# Redesigning a minibinder against a DUF3892 domain-containing protein

A strand phenylalanine is the landmark of this site, offering its ring to the binder alongside an alanine and a leucine. The target is a DUF3892 domain-containing protein from a Betaproteobacteria bacterium, and the sequence shown may be just one domain of it. All structures and binding outcomes here are computed, and none has been checked by experiment.

Target sequence: MRISCVNTQWVGGIEEISGVGGTERDGSPWTSPVGAVIAAIQDGRPYFVLTPVQALLVSVYVDAAGRKRLKAGFDEDDARLLRLARCA

Starting minibinder, 92 residues: GLSEEELEDFITDFITFIANIYVKENGADIEDVLKKLIKILKKKKVRKKFKKIVEENPDLSKKEIFKEFFRWLKKNGLFESLFDDDDFDDDN

The binder meets the target with its first two helices and the loop between them. Every replacement is made in the binder, and each round is compared with the reference, the best design up to that point.

## Round 1: Thr12Phe/Ile30Tyr

Thr12Phe/Ile30Tyr makes predicted binding much weaker. In the starting design, Thr12 on helix 1 rests against target Leu57, and Ile30 on helix 2 against target Phe48 and Ala55. With aromatic rings at both positions, the binder cannot be placed reliably. Crowding is plausible, though either replacement could be responsible.

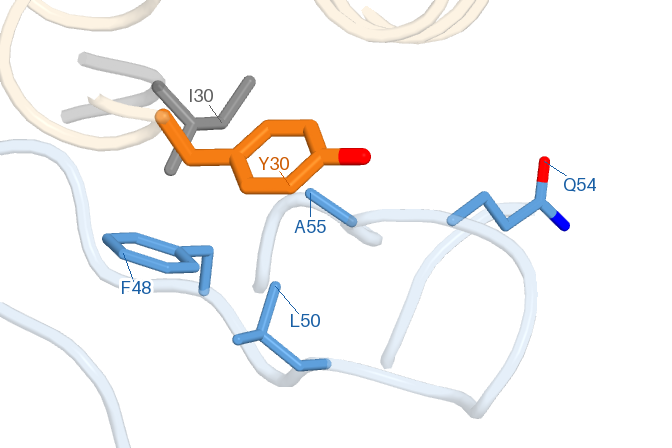
Ile30Tyr near target Phe48, Leu50, Gln54 and Ala55, with the old side chain in gray, the new one in orange and target residues in blue. The close-ups each come from a single predicted structure, whose polar contacts are dashed; only those that persist from model to model count as bonds in the text.

## Round 2: Thr12Ser/Asp13Gln

With Thr12Ser/Asp13Gln, predicted affinity increases. Ser12, a methyl group smaller than threonine, only grazes target Leu57 and Ser59. Gln13 lies against target Phe74 as the aspartate did, and a neutral amide may suit that ring better than a carboxylate. Their separate contributions are unknown, and both pass into the new reference.

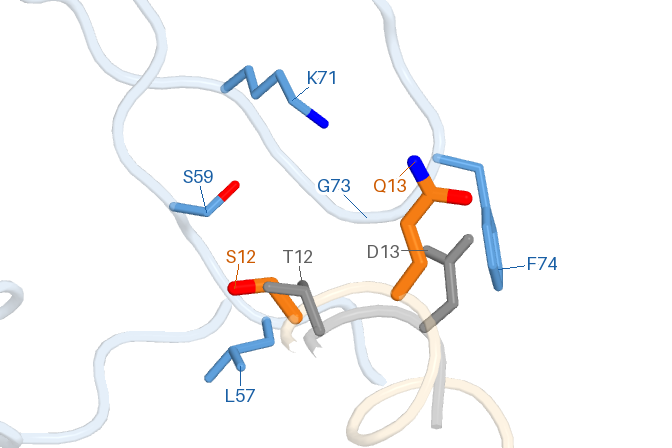
Thr12Ser/Asp13Gln with target Leu57, Ser59, Lys71, Gly73 and Phe74.

## Round 3: Ile30Met/Lys35Arg

The Ile30Met/Lys35Arg variant is a better predicted binder. Both helix 2 positions keep their partners: Met30 touches target Phe48 and Ala55, and Arg35 lies against target Pro46. Flexible methionine may settle more easily than branched isoleucine, or arginine may cover the proline better, but the contacts do not distinguish these ideas. Both replacements are carried forward.

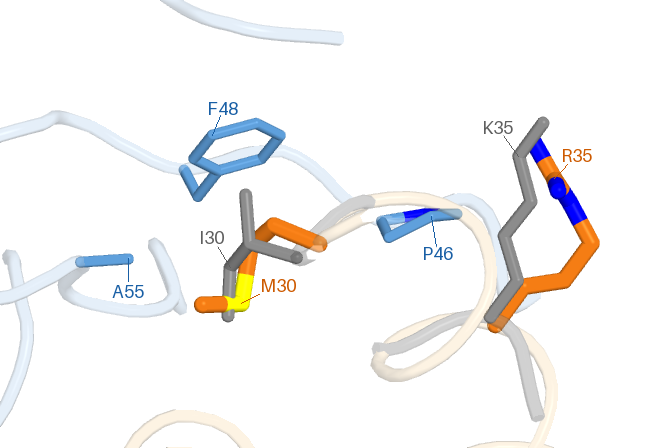
Ile30Met/Lys35Arg with target Pro46, Phe48 and Ala55.

## Round 4: Gln13Val

Gln13Val is predicted to impair binding severely. Valine still reaches target Phe74, but the binder's Thr16, a helical turn away, loses its contact with that ring. A short side chain branched close to the backbone may change how helix 1 sits against it. The reference keeps Gln13.

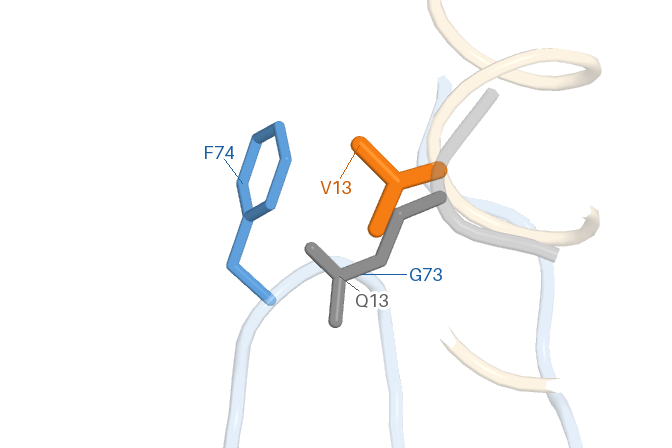
Gln13Val beside target Gly73 and Phe74.

## Round 5: Ser12Phe

Predicted affinity decreases sharply with Ser12Phe. Where serine only brushed target Leu57 and Ser59, the ring presses against both and reaches Gly73. Elsewhere, binder Thr16 loses its hydrogen bond to the target Leu57 backbone and its contact with Phe74, while binder Glu31 comes away from target Phe48. The ring probably wedges the partners apart, which could also account for round 1.

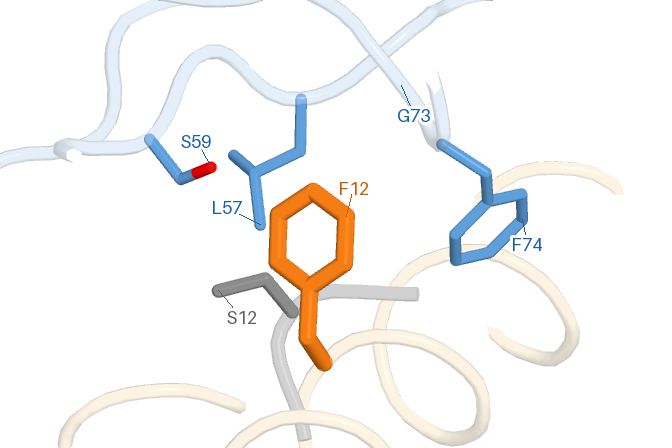
Ser12Phe among target Leu57, Ser59, Gly73 and Phe74.

## Round 6: Asp29Glu/Ile38Val

Asp29Glu/Ile38Val gives a poorer predicted binder. In the connecting loop, Glu29 preserves the salt bridge to target Arg25. On helix 2, Ile38 spans target Gly44 and Pro46, whereas the shorter valine reaches only Gly44. Losing the proline contact is the visible cost, although the longer acid may contribute too. Neither replacement is kept.

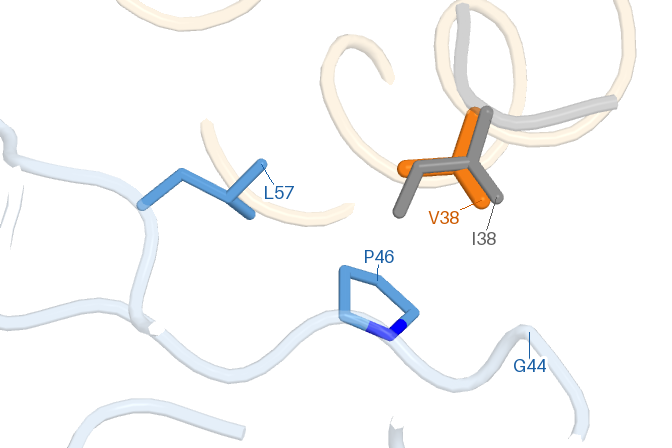
Ile38Val with target Gly44, Pro46 and Leu57.

## Round 7: Glu31Phe

Glu31Phe is predicted to be very harmful. Glu31 on helix 2 lies against target Phe48 and forms a hydrogen bond with the backbone of target Met1. Phenylalanine touches Met1, Pro46 and Phe48 but cannot make that bond. The added nonpolar contact apparently does not make up for the lost polar anchor.

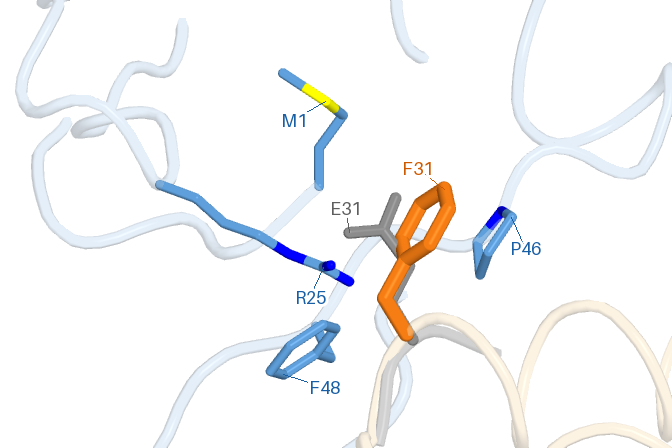
Glu31Phe with target Met1, Arg25, Pro46 and Phe48.

## Round 8: Glu31Ala

Predicted binding is far weaker with Glu31Ala. Alanine lacks both the carboxylate that bonds to target Met1 and the length that covers Phe48, and the model finds no dependable arrangement for the complex. Since a large and a small nonpolar residue both fare badly, the glutamate's polar end probably matters. Glu31 stays.

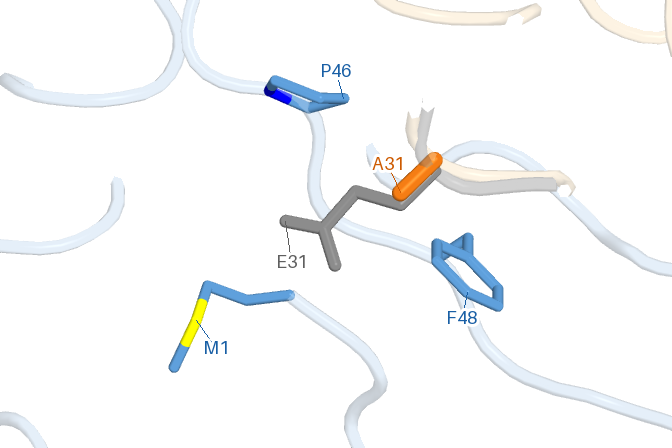
Glu31Ala near target Met1, Pro46 and Phe48.

## Round 9: Gln13Trp

Gln13Trp leaves predicted affinity essentially unchanged. The indole lies against target Phe74, just as glutamine does. There is evidently room for a large side chain, so the trouble with valine is more likely its shape than its nonpolar character. With no clear gain, the reference retains glutamine.

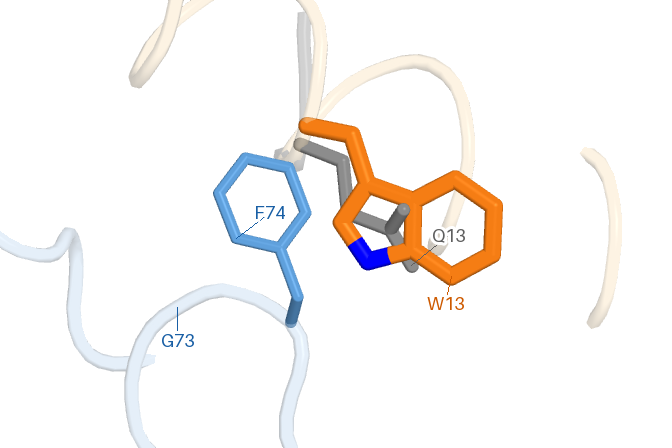
Gln13Trp beside target Gly73 and Phe74.

## Round 10: Leu34Asn

Leu34Asn yields a much poorer predicted binder. Leu34 on helix 2 bridges target Phe48 and Leu57, and with asparagine there the binder's placement becomes uncertain. A shorter, polar side chain would cover these hydrophobic residues less well and might bury an amide without hydrogen-bonding partners.

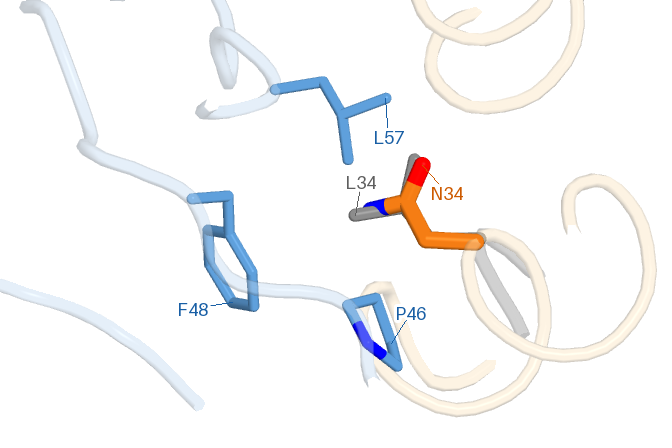
Leu34Asn with target Pro46, Phe48 and Leu57.

## Round 11: Lys42Ala

With Lys42Ala, predicted affinity falls steeply. Lys42, further along helix 2, donates a hydrogen bond to the backbone of target Asp43, while alanine makes no lasting contact with the target. The long side chain seems to fasten this end of the interface.

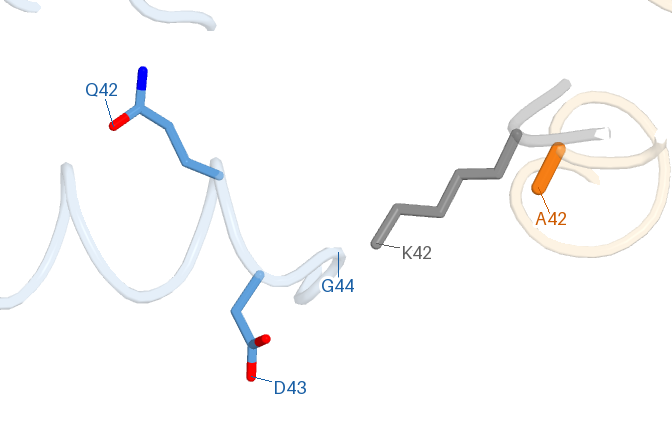
Lys42Ala near target Gln42, Asp43 and Gly44.

## Round 12: Leu34Val/Lys42Arg

Leu34Val/Lys42Arg is predicted to impair binding greatly. The replacements alter the residue bridging target Phe48 and Leu57 and the one bonded to the target Asp43 backbone, and no trustworthy binding geometry emerges. Valine may be too short for the bridge, while arginine can still donate hydrogen bonds, but this round alone cannot separate them.

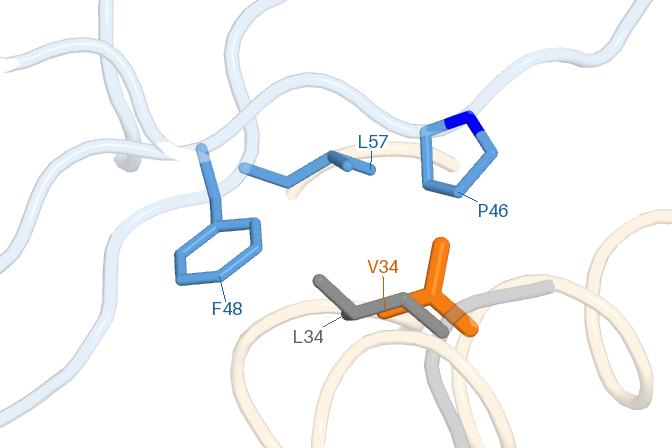
Leu34Val, with the variant laid onto the earlier design's pose, near target Pro46, Phe48 and Leu57.

## Round 13: Lys42Arg/Phe88Val

The Lys42Arg/Phe88Val pair is predicted to be harmless, with no real gain. Arg42 bonds to the backbone of target Gln42 in place of Asp43. Position 88, on helix 6, has no persistent target contact with either side chain. Arginine thus looks like a workable substitute for lysine, pointing to Leu34Val as the likelier problem in round 12. The reference is unchanged.

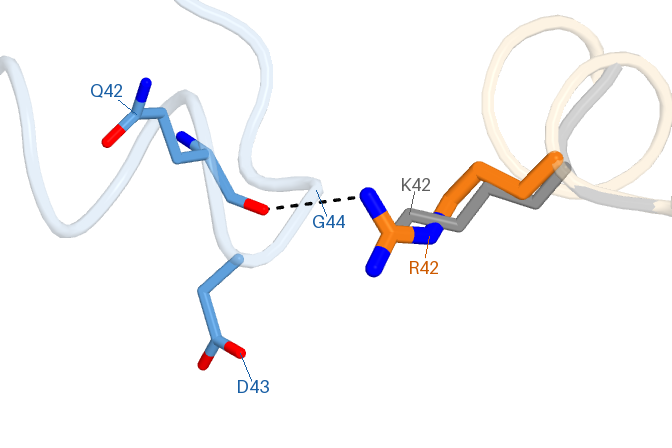
Lys42Arg with target Gln42, Asp43 and Gly44.

## Round 14: Gly1His/Asp9Asn

Predicted binding is about the same with Gly1His/Asp9Asn. The binder's first residue makes no sustained target contact before or after. On helix 1, the salt bridge from Asp9 to target Lys71 becomes a hydrogen bond from Asn9, suggesting that a neutral polar partner is enough for this lysine. Neither replacement is adopted.

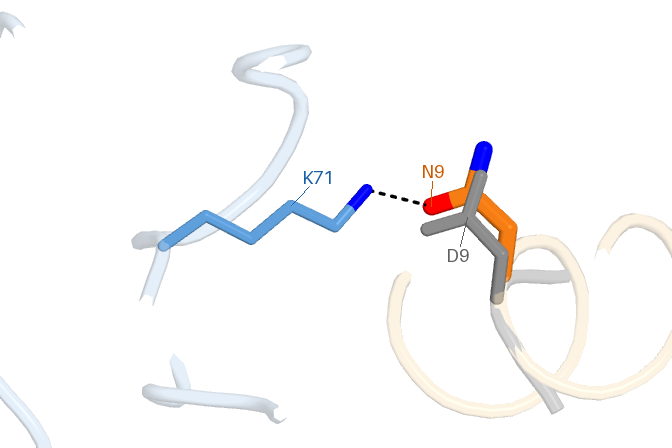
Asp9Asn beside target Lys71.

## Round 15: Asp9Tyr/Asn20Gln

Asp9Tyr/Asn20Gln makes predicted affinity decrease drastically. In the reference, Asp9 pairs with target Lys71, while Asn20 nestles against target Gln54 and Ala55 and hydrogen-bonds to the Ala55 backbone. The variant has no well-defined position on the target. Tyrosine may be too bulky, or glutamine's extra carbon may misplace the amide, and either could upset helix 1.

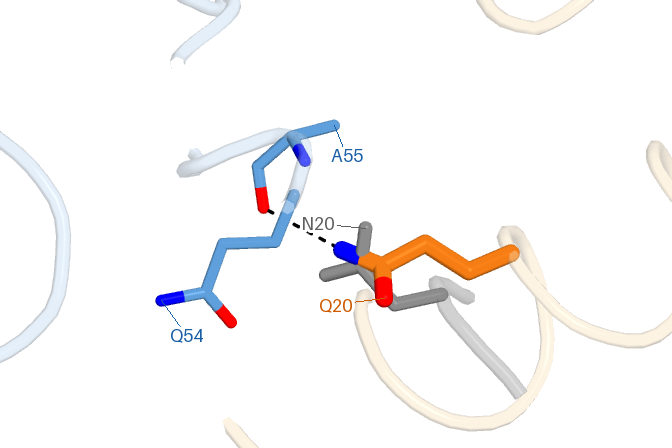
Asn20Gln with target Gln54 and Ala55.

## Round 16: Ile15Phe

Ile15Phe produces a far poorer predicted binder. Ile15 on helix 1 sits against target Leu57, and with phenylalanine the complex can no longer be modelled with confidence. Both residues are hydrophobic, so the ring's size or shape is the likely difficulty.

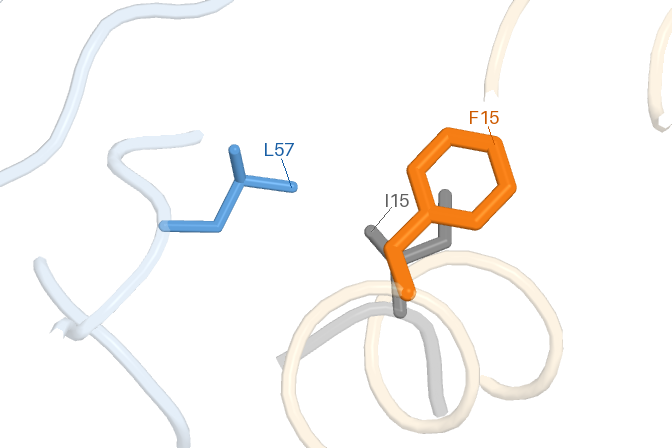
Ile15Phe beside target Leu57.

## Round 17: Gln13Tyr/Met30Leu

For Gln13Tyr/Met30Leu, predicted binding is much weaker. The reference has Gln13 against target Phe74 and Met30 against target Phe48 and Ala55, but the variant's docking is too uncertain to assign contacts. Because position 13 accepts tryptophan, suspicion leans toward Leu30. That remains tentative, since neither replacement is tested alone and branched isoleucine also fits at position 30.

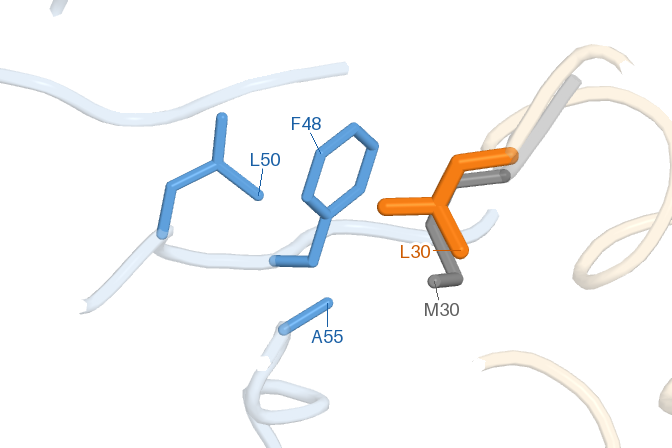
Met30Leu near target Phe48, Leu50 and Ala55.

## Round 18: Ile15Val/Asp29Trp

Ile15Val/Asp29Trp is predicted to be strongly harmful. Valine shortens the side chain that meets target Leu57, and tryptophan removes the charge that pairs with target Arg25. The model offers no reliable placement for this variant, and either loss, or the bulk of the indole, could be the cause.

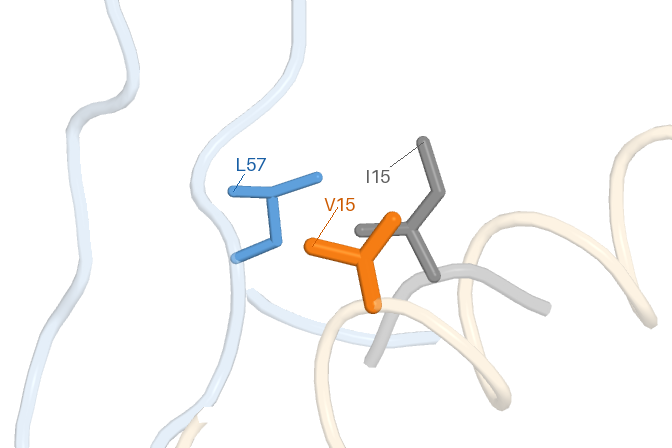
Ile15Val beside target Leu57.

## Round 19: Leu34Phe

Leu34Phe is predicted to improve binding. The ring keeps leucine's contacts with target Phe48 and Leu57 and adds Ala55. Binder Met30 gives up its contact with Phe48 but stays against Ala55. Phenylalanine appears to fill this hydrophobic patch more completely, consistent with the poor showing of the variants carrying the smaller asparagine or valine. This design becomes the reference.

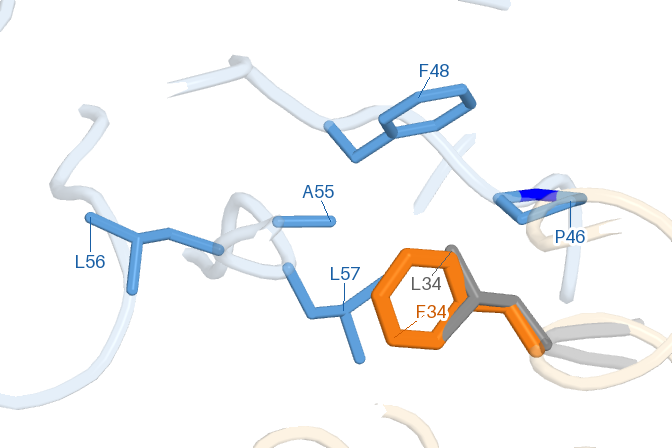
Leu34Phe among target Pro46, Phe48, Ala55, Leu56 and Leu57.

## The resulting design

The best design overall comes from round 19 and carries Thr12Ser/Asp13Gln/Ile30Met/Leu34Phe/Lys35Arg. Its predicted binding is far stronger than that of the starting design, and its interface is modelled with confidence.

Final sequence: GLSEEELEDFISQFITFIANIYVKENGADMEDVFRKLIKILKKKKVRKKFKKIVEENPDLSKKEIFKEFFRWLKKNGLFESLFDDDDFDDDN

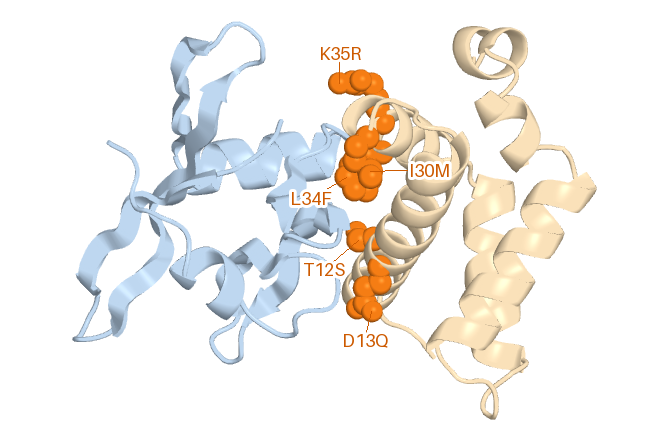
The whole final complex, with the target in pale blue, the binder in pale orange and the side chains that differ from the start as orange spheres.

## What this target wants from a binder

The predictions favor hydrophobic cover for target Phe48, Ala55 and Leu57. Phenylalanine at binder position 34 reaches all three and is the only replacement predicted to help on its own. Around it, the favored design has Met30 against target Ala55, Ile15 against Leu57, Arg35 against Pro46, and Ile38 across Gly44 and Pro46.

On helix 1, the models favor a small residue at position 12, which seems to let binder Thr16 lie against target Leu56 and Phe74 and bond to the Leu57 backbone. Position 13 can meet target Phe74 with either glutamine or tryptophan.

The predictions also favor keeping the polar anchors to the target backbone: glutamate at binder position 31 for Met1, and lysine or arginine at 42 for Asp43 or Gln42. Binder Asn20 bonds to the target Ala55 backbone and Asp29 pairs with target Arg25, although neither is tested alone. Target Lys71 appears content with aspartate or asparagine at position 9.

The choices to avoid, on these predictions, are phenylalanine at binder positions 12 or 15, valine at 13, a small or polar residue at 34, and nonpolar substitutes that remove the hydrogen bonds at 31 or 42. Added contact is not enough in itself: rings at 12 and 31 touch more of the target yet cost hydrogen bonds and predicted affinity, whereas the ring at 34 extends the hydrophobic contact and leaves those bonds in place.